The target is the molybdopterin converting factor from Commensalibacter.

Target sequence: MIKICYFGFLKEILNLEEEQIEWSEGDSQELLTFLRSRSAFWAENLSDQNIFRIAINKKIIYQTTSISPGDEVAILPPVTGG

Starting antibody Fv, with the heavy chain (HC) and light chain (LC) each numbered sequentially: VH: QVQLQESGPGLVKPSETLSLTCTVSGFSVGTSYGHWVRQAPGKGLEWLGVIDDDGDTTYNTPFTSRLTISVDTSKNQFSLKLSSVTAADTAVYYCAREILGYLLHWGQGTLVTVSS VL: EIVLTQSPDFQSVTPKEKVTITCRASQSGIALSHWYQQKPDQSPKLLIKHDSFRVSGIPSRFSGSGSGTDFTLTINSLEAEDAATYYCQQDDDNTVTFGQGTKLEIK

Structure prediction before any mutation:
Amino acid sequence: MIKICYFGFLKEILNLEEEQIEWSEGDSQELLTFLRSRSAFWAENLSDQNIFRIAINKKIIYQTTSISPGDEVAILPPVTGG
Amino acid sequence: QVQLQESGPGLVKPSETLSLTCTVSGFSVGTSYGHWVRQAPGKGLEWLGVIDDDGDTTYNTPFTSRLTISVDTSKNQFSLKLSSVTAADTAVYYCAREILGYLLHWGQGTLVTVSS
Amino acid sequence: EIVLTQSPDFQSVTPKEKVTITCRASQSGIALSHWYQQKPDQSPKLLIKHDSFRVSGIPSRFSGSGSGTDFTLTINSLEAEDAATYYCQQDDDNTVTFGQGTKLEIK
Repeated sequence: MIKICYFGFLKEILNLEEEQIEWSEGDSQELLTFLRSRSAFWAENLSDQNIFRIAINKKIIYQTTSISPGDEVAILPPVTGG
Repeated sequence: QVQLQESGPGLVKPSETLSLTCTVSGFSVGTSYGHWVRQAPGKGLEWLGVIDDDGDTTYNTPFTSRLTISVDTSKNQFSLKLSSVTAADTAVYYCAREILGYLLHWGQGTLVTVSS
Repeated sequence: EIVLTQSPDFQSVTPKEKVTITCRASQSGIALSHWYQQKPDQSPKLLIKHDSFRVSGIPSRFSGSGSGTDFTLTINSLEAEDAATYYCQQDDDNTVTFGQGTKLEIK
């Protein structure tokens, strides 16, 4: 199991603050691939055209990073001017 | 270490009910999706159905009238009943655990022969 | 309902050749594909998940790709132990569909 937390705009649009999903092995890119496959709405809001950040266990990642069972993943929208 | 093991009679008479149990360890049936898949001799994989972590089931369309999948969380088992069997139901039956759409852990499979 | 059609059904191959197996979905969607290897008298073994992500322990000669309705499994430089039947799979709305299988044999 991993825990996924959604912040700011993403939390509101997805109508979801957090969830737990089963997880055996993979990385941040596979997690995004899976989340995008849920629906066209998920694919659009988590597309590569949107700037968002990922944190694993409260540490922002800047490249594809392994995710292990027990990890907490945060999906953070970009900081906006307003 | 995740393990799944199918058990049940290897021989079932036509028109009777095929009954199998999948006993699992290394995870709880109440937190995962459990699947049944079969394979007739020399044939491909045929998905039968799934039971989710809430106990809700989805069956492959041809089996909706004959198939029941159930769970017993106290024994960490999920089960298959297929009624009114014929020789066409002779197959190796697998139980499997789903993660995120794929079937990661499989039992060893058990051959069930339908014959008089 | 989605039907997955694999090609070829059967192929006899020489070691070290590149092998490509295709899987075509009858409906376009965002469903991901997964690939299994099955040797005689064994349970299926997951190789590739979510189109292109190799399971830990699977040799790097196995790769997957595709999108939309067309998905492929590629074996770069086939080994003798890769003789097996290969299945593609998709999940859609709590249902599972398998392709009909592709049997690879060694010449």

All the structures and changes in binding described here are computed predictions, not measurements.

LC F53S is predicted to weaken binding sharply. In the starting design, this CDR-L2 phenylalanine lies against target Q29, E30 and T33, on the face of a helix. With serine there, the complex has no reliable predicted arrangement, so the new contacts are unknown. The likely problem is that a small hydroxyl side chain cannot cover the surface that an aromatic ring does, since even polar residues offer carbon atoms to rest against. The starting sequence remains the working design.

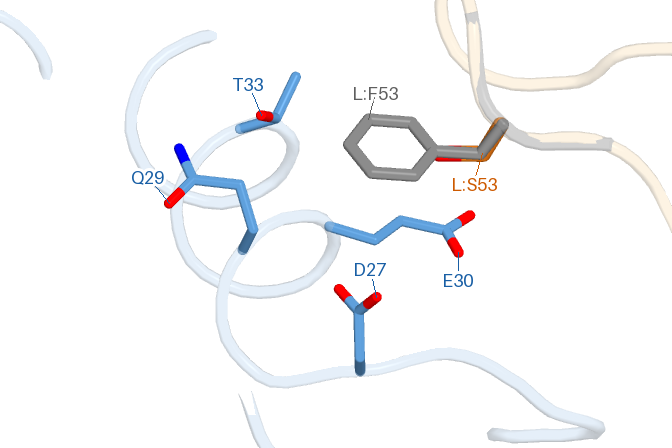
LC F53S overlaid on the earlier design's pose, with the old side chain in gray, the new one in orange, and target D27, Q29, E30 and T33 in blue. In every panel, a dashed line is a polar contact in that particular model; the text follows the consensus of the predictions, so the two can differ.

Incorporating HC S32I with LC L32M, F53V and S56R is expected to reduce affinity greatly. Beforehand, HC S32 hydrogen-bonds to target E22, LC L32 sits against target T33 and S37, LC F53 covers the helix, and LC S56 makes a backbone hydrogen bond to target E25. The variant cannot be placed on the target with confidence. Losing the LC F53 ring again is a plausible contributor, but the mutations arrive together and none can be singled out. The set is dropped.

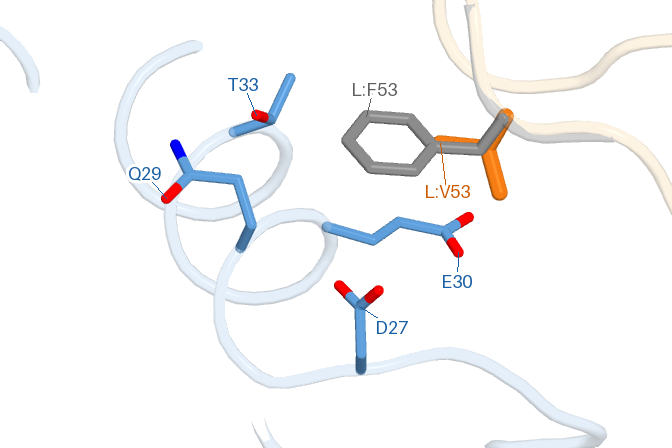
LC F53V overlaid on the earlier design's pose, beside target D27, Q29, E30 and T33.

Next is LC K49D, which models as probably far looser than the working design. Although it is a framework residue, LC K49 forms a salt bridge with target E30, hydrogen-bonds to the backbone of target E25, and lies against both. No dependable binding geometry emerges for the aspartate. The chemistry suggests why: a long, positive side chain between glutamates becomes a short, negative one, which should cost reach and turn attraction into repulsion. The lysine stays.

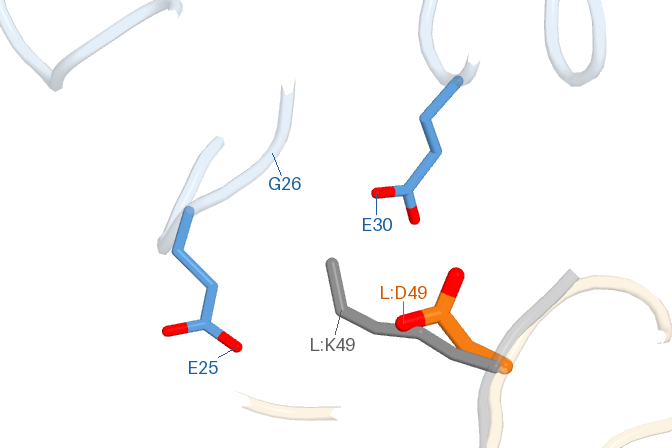
LC K49D overlaid on the earlier design's pose, with target E25, G26 and E30.

For HC S32N, the predicted standing is far below the working design. The CDR-H1 serine hydrogen-bonds to target E22, while the asparagine variant gives no trustworthy complex to inspect. Asparagine can also donate a hydrogen bond, so polarity alone does not seem to be enough. Its larger amide may fit poorly or shift the loop, though that is only an inference. The mutation is not kept.

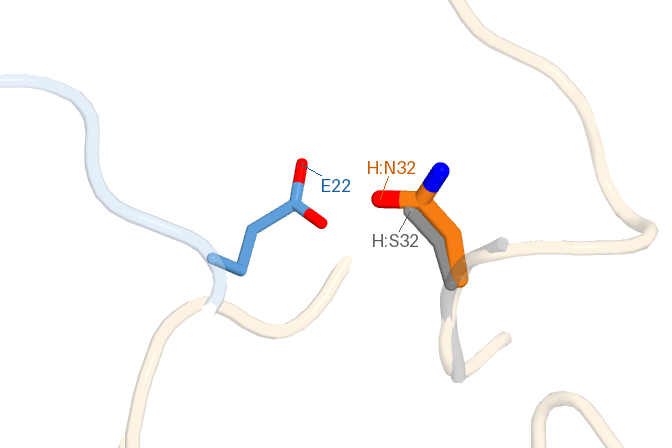
HC S32N, shown with target E22.

LC I30L yields a binder that is predicted to grip the target more firmly than the working design. This CDR-L1 residue rests against target S37 and S39, where a helix gives way to a loop, and it has the same partners after the mutation. Leucine is the same size as isoleucine but branches one carbon farther from the backbone, so the gain may come from a better match in shape. LC I30L joins the working design.

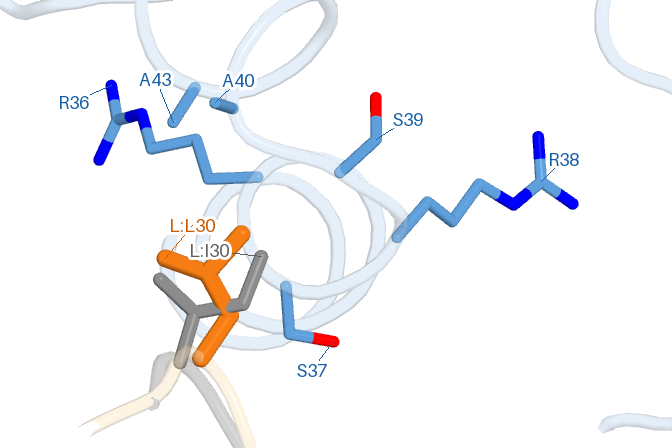
LC I30L, with target R36, S37, R38, S39, A40 and A43.

HC T31G, G34L and D54S together with LC D51N improve predicted binding. HC residue 31 only grazes target E22, whether it is threonine or glycine. The other positions, in CDR-H1, CDR-H2 and CDR-L2 respectively, make no lasting contact before or after. The hydrogen bond from HC S32 to target E22 is actually lost, so it is dispensable in this background.

The contacts do not explain the gain. Removing two aspartates could ease the approach to a glutamate-rich patch, or the loops could settle differently, but no variant separates these mutations. All four are carried forward.

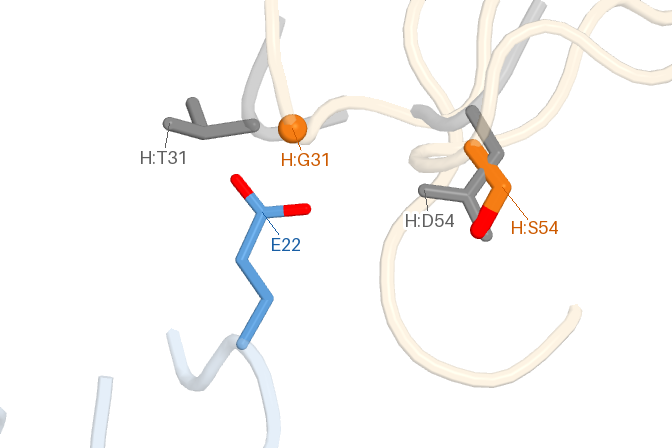
HC T31G and HC D54S, shown with target E22.

Incorporating HC S32H, E98Y, L100N and L104Q is predicted to reduce affinity. HC H32 regains a hydrogen bond to target E22. In CDR-H3, HC positions 98 and 104 remain in marginal contact with target E22 and S24, respectively. The larger change is at HC L100, which nestles against target I21, W23 and F34. Asparagine keeps the contact with target F34 and hydrogen-bonds to the backbone of target E22, but gives up target I21 and W23. One reading is that new hydrogen bonds do not repay the lost hydrophobic contact, although the other mutations may contribute. The working design is unchanged.

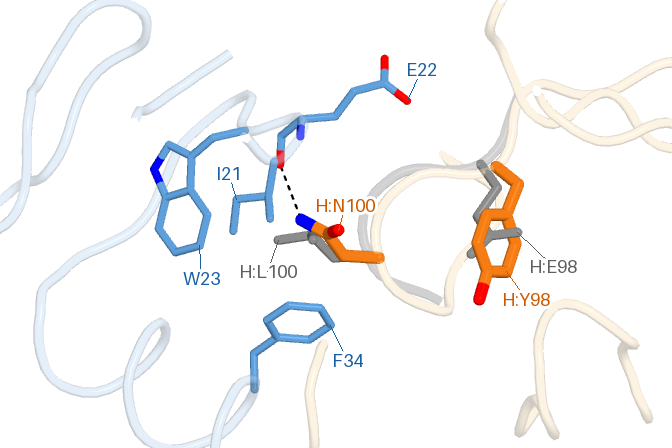
HC L100N and HC E98Y, with target I21, E22, W23 and F34.

HC L100F comes out of the modelling as probably much looser than the working design. Leucine fits against target I21, W23 and F34, whereas the phenylalanine variant has no convincing placement. Both side chains are hydrophobic, so this patch appears to select for size and shape as well. A rigid, flat ring may not fit where the smaller, branched leucine does. HC L100 is retained.

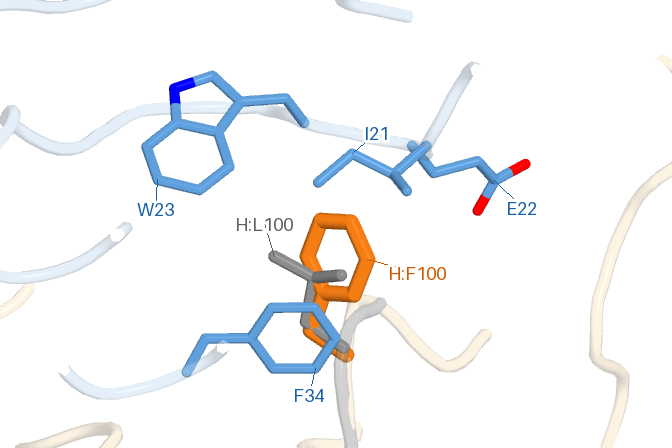
HC L100F, with target I21, E22, W23 and F34.

Set against the working design, HC Y102T is predicted to underperform by a wide margin. The CDR-H3 tyrosine, which hydrogen-bonds to target S24 in the starting design, only brushes it in the current one. Threonine makes no persistent target contact. There are also losses on the other chain: LC K49 no longer lies against target E25, and LC H50 no longer lies against target F34. This suggests that the tyrosine helps hold the surrounding interface in position, even when its direct contact is light. The tyrosine stays.

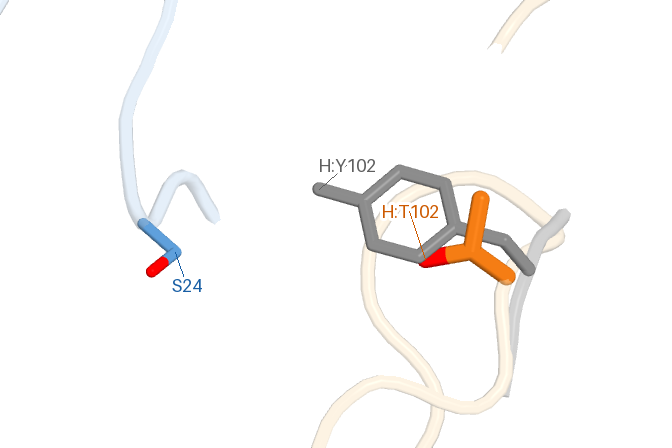
HC Y102T, shown with target S24.

Combining HC G31A, S32N, E98F and Y102H yields a binder expected to hold the target far less firmly than the working design. HC positions 31, 32 and 98 just skim target E22 both before and after, so their new side chains add no firm contact. HC H102 loses the tyrosine's light touch on target S24. Once more, LC K49 loses its close fit with target E25, and LC H50 with target F34. The resemblance to HC Y102T points toward that position, but HC S32N also does poorly alone in an earlier background, so the cause may be shared. None of these is kept.

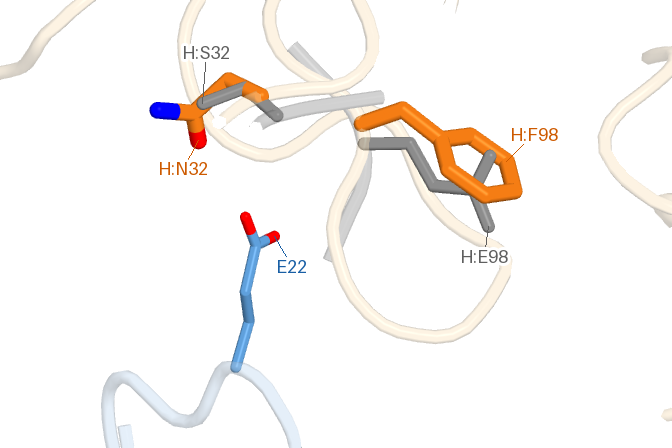
HC S32N and HC E98F, shown with target E22.

LC V55I weakens predicted binding. This CDR-L2 position is at the fringe of the interface, with only a glancing contact to target E25 from either side chain. The visible difference is nearby, where LC K49 stops resting against target E25. The extra carbon may nudge the local arrangement without earning a useful contact of its own. The working design keeps valine.

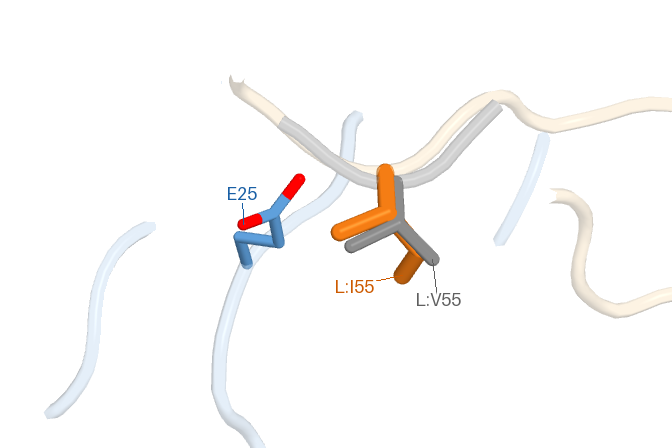
LC V55I, shown with target E25.

Incorporating HC Y33R is expected to boost affinity. Neither tyrosine nor arginine at this CDR-H1 position makes a sustained contact with the target, so no direct interaction accounts for the result. Added positive charge could favor an epitope containing target E22, E25 and E30 from a distance, or the mutation could alter how the neighboring loops sit. In the resulting model, HC Y102 again hydrogen-bonds to target S24. HC Y33R goes into the working design.

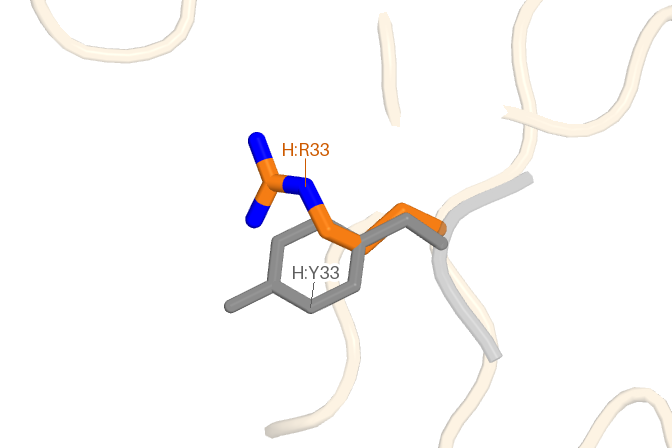
HC Y33R, with no target residue near enough to be drawn.

The variant with HC R97K, I99F, L100Y and Y102H is computed as probably far looser than the working design. These mutations replace the contacting residues of CDR-H3. HC R97 forms a salt bridge with target E22, HC I99 leans on that same glutamate, HC L100 covers the hydrophobic patch, and HC Y102 bonds to target S24. The new complex is too uncertain to assign contacts. Lysine keeps the charge but lacks arginine's broad hydrogen-bonding group, and neighboring aromatic rings could crowd the loop, though this variant cannot separate those effects. It is discarded.

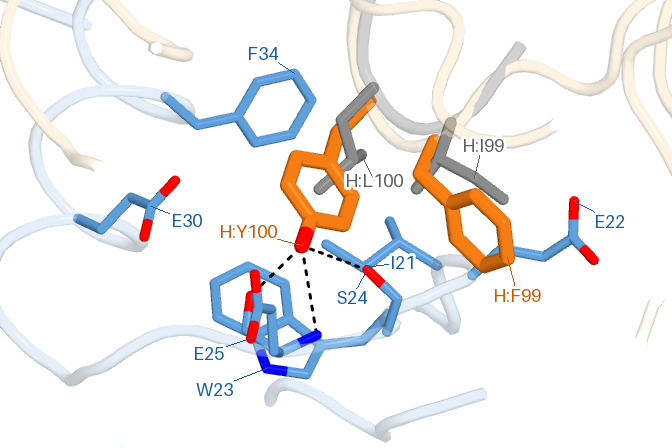
HC L100Y and HC I99F, with target I21, E22, W23, S24, E25, E30 and F34.

For HC Y102F and L104I plus LC F53I and V55Y, predicted binding falls far short of the working design. Before the change, HC Y102 hydrogen-bonds to target S24 and LC F53 lies across target Q29, E30 and T33. HC L104 and LC V55 only graze target S24 and E25, respectively. The variant finds no reliable position on the target. It lacks both the HC Y102 hydroxyl and the LC F53 ring, and it adds bulk at LC position 55, where even isoleucine is disfavored. Any of these could matter, and the set is not carried forward.

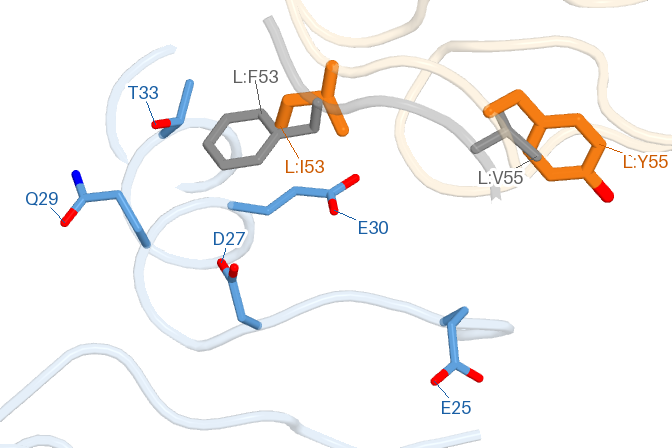
LC F53I and LC V55Y, with target E25, D27, Q29, E30 and T33.

HC L100Y alone yields a binder predicted to grip the target much less firmly than the working design. The leucine's fit against target I21, W23 and F34 gives way to a complex that cannot be modelled with confidence. This agrees with HC L100F and supports the inference that an aromatic ring is too large or the wrong shape here. It also shows that HC L100Y is enough for a large predicted loss without the CDR-H3 mutations that accompany it earlier, although it does not clear them. The leucine stays.

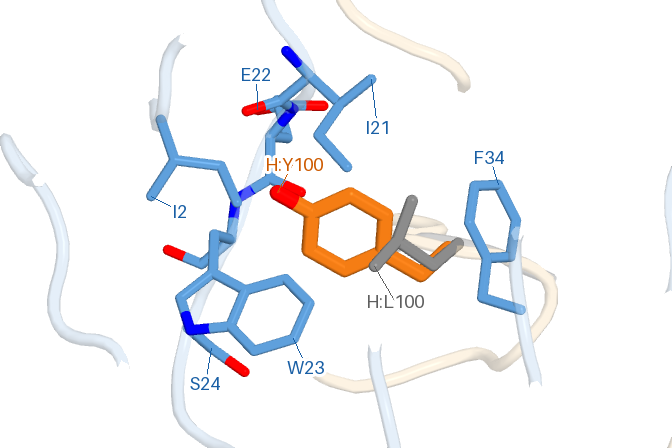
HC L100Y overlaid on the earlier design's pose, with target I2, I21, E22, W23, S24 and F34.

The best design overall carries HC T31G, Y33R, G34L and D54S with LC I30L and D51N. It is predicted to bind far better than the starting design, and its interface is modelled with confidence.

Final sequence: VH: QVQLQESGPGLVKPSETLSLTCTVSGFSVGGSRLHWVRQAPGKGLEWLGVIDDSGDTTYNTPFTSRLTISVDTSKNQFSLKLSSVTAADTAVYYCAREILGYLLHWGQGTLVTVSS VL: EIVLTQSPDFQSVTPKEKVTITCRASQSGLALSHWYQQKPDQSPKLLIKHNSFRVSGIPSRFSGSGSGTDFTLTINSLEAEDAATYYCQQDDDNTVTFGQGTKLEIK

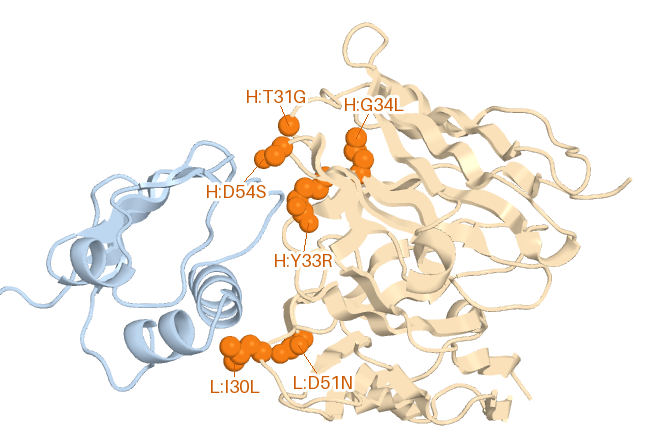
The whole final complex, with the target in pale blue, the binder in pale orange, and side chains that differ from the start as orange spheres.

For this target, the predictions favor a medium-sized aliphatic side chain on the patch formed by target I21, W23 and F34, and HC L100 does better than any variant that replaces it. Around it, HC R97 supplies a positive charge and HC I99 an aliphatic surface for target E22, though neither is tested alone. HC Y102 reaches target S24 and appears to support the neighboring light-chain contacts.

On the light chain, the models favor a long, positive side chain at LC K49 for target E25 and E30, an aromatic ring at LC F53 against the helix, and leucine over isoleucine at LC position 30. LC L32 adds aliphatic contact with target T33 and S37, LC H50 bonds to target E30 and rests on target F34, and LC S56 keeps its backbone hydrogen bond to target E25.

The predictions argue against aromatic rings at HC position 100, negative charge at LC position 49, smaller side chains at LC position 53 or HC position 102, asparagine at HC position 32, and extra bulk at LC position 55. They favor keeping the central contacts intact while adjusting the residues around them, possibly with a less negative overall charge to suit this acidic site.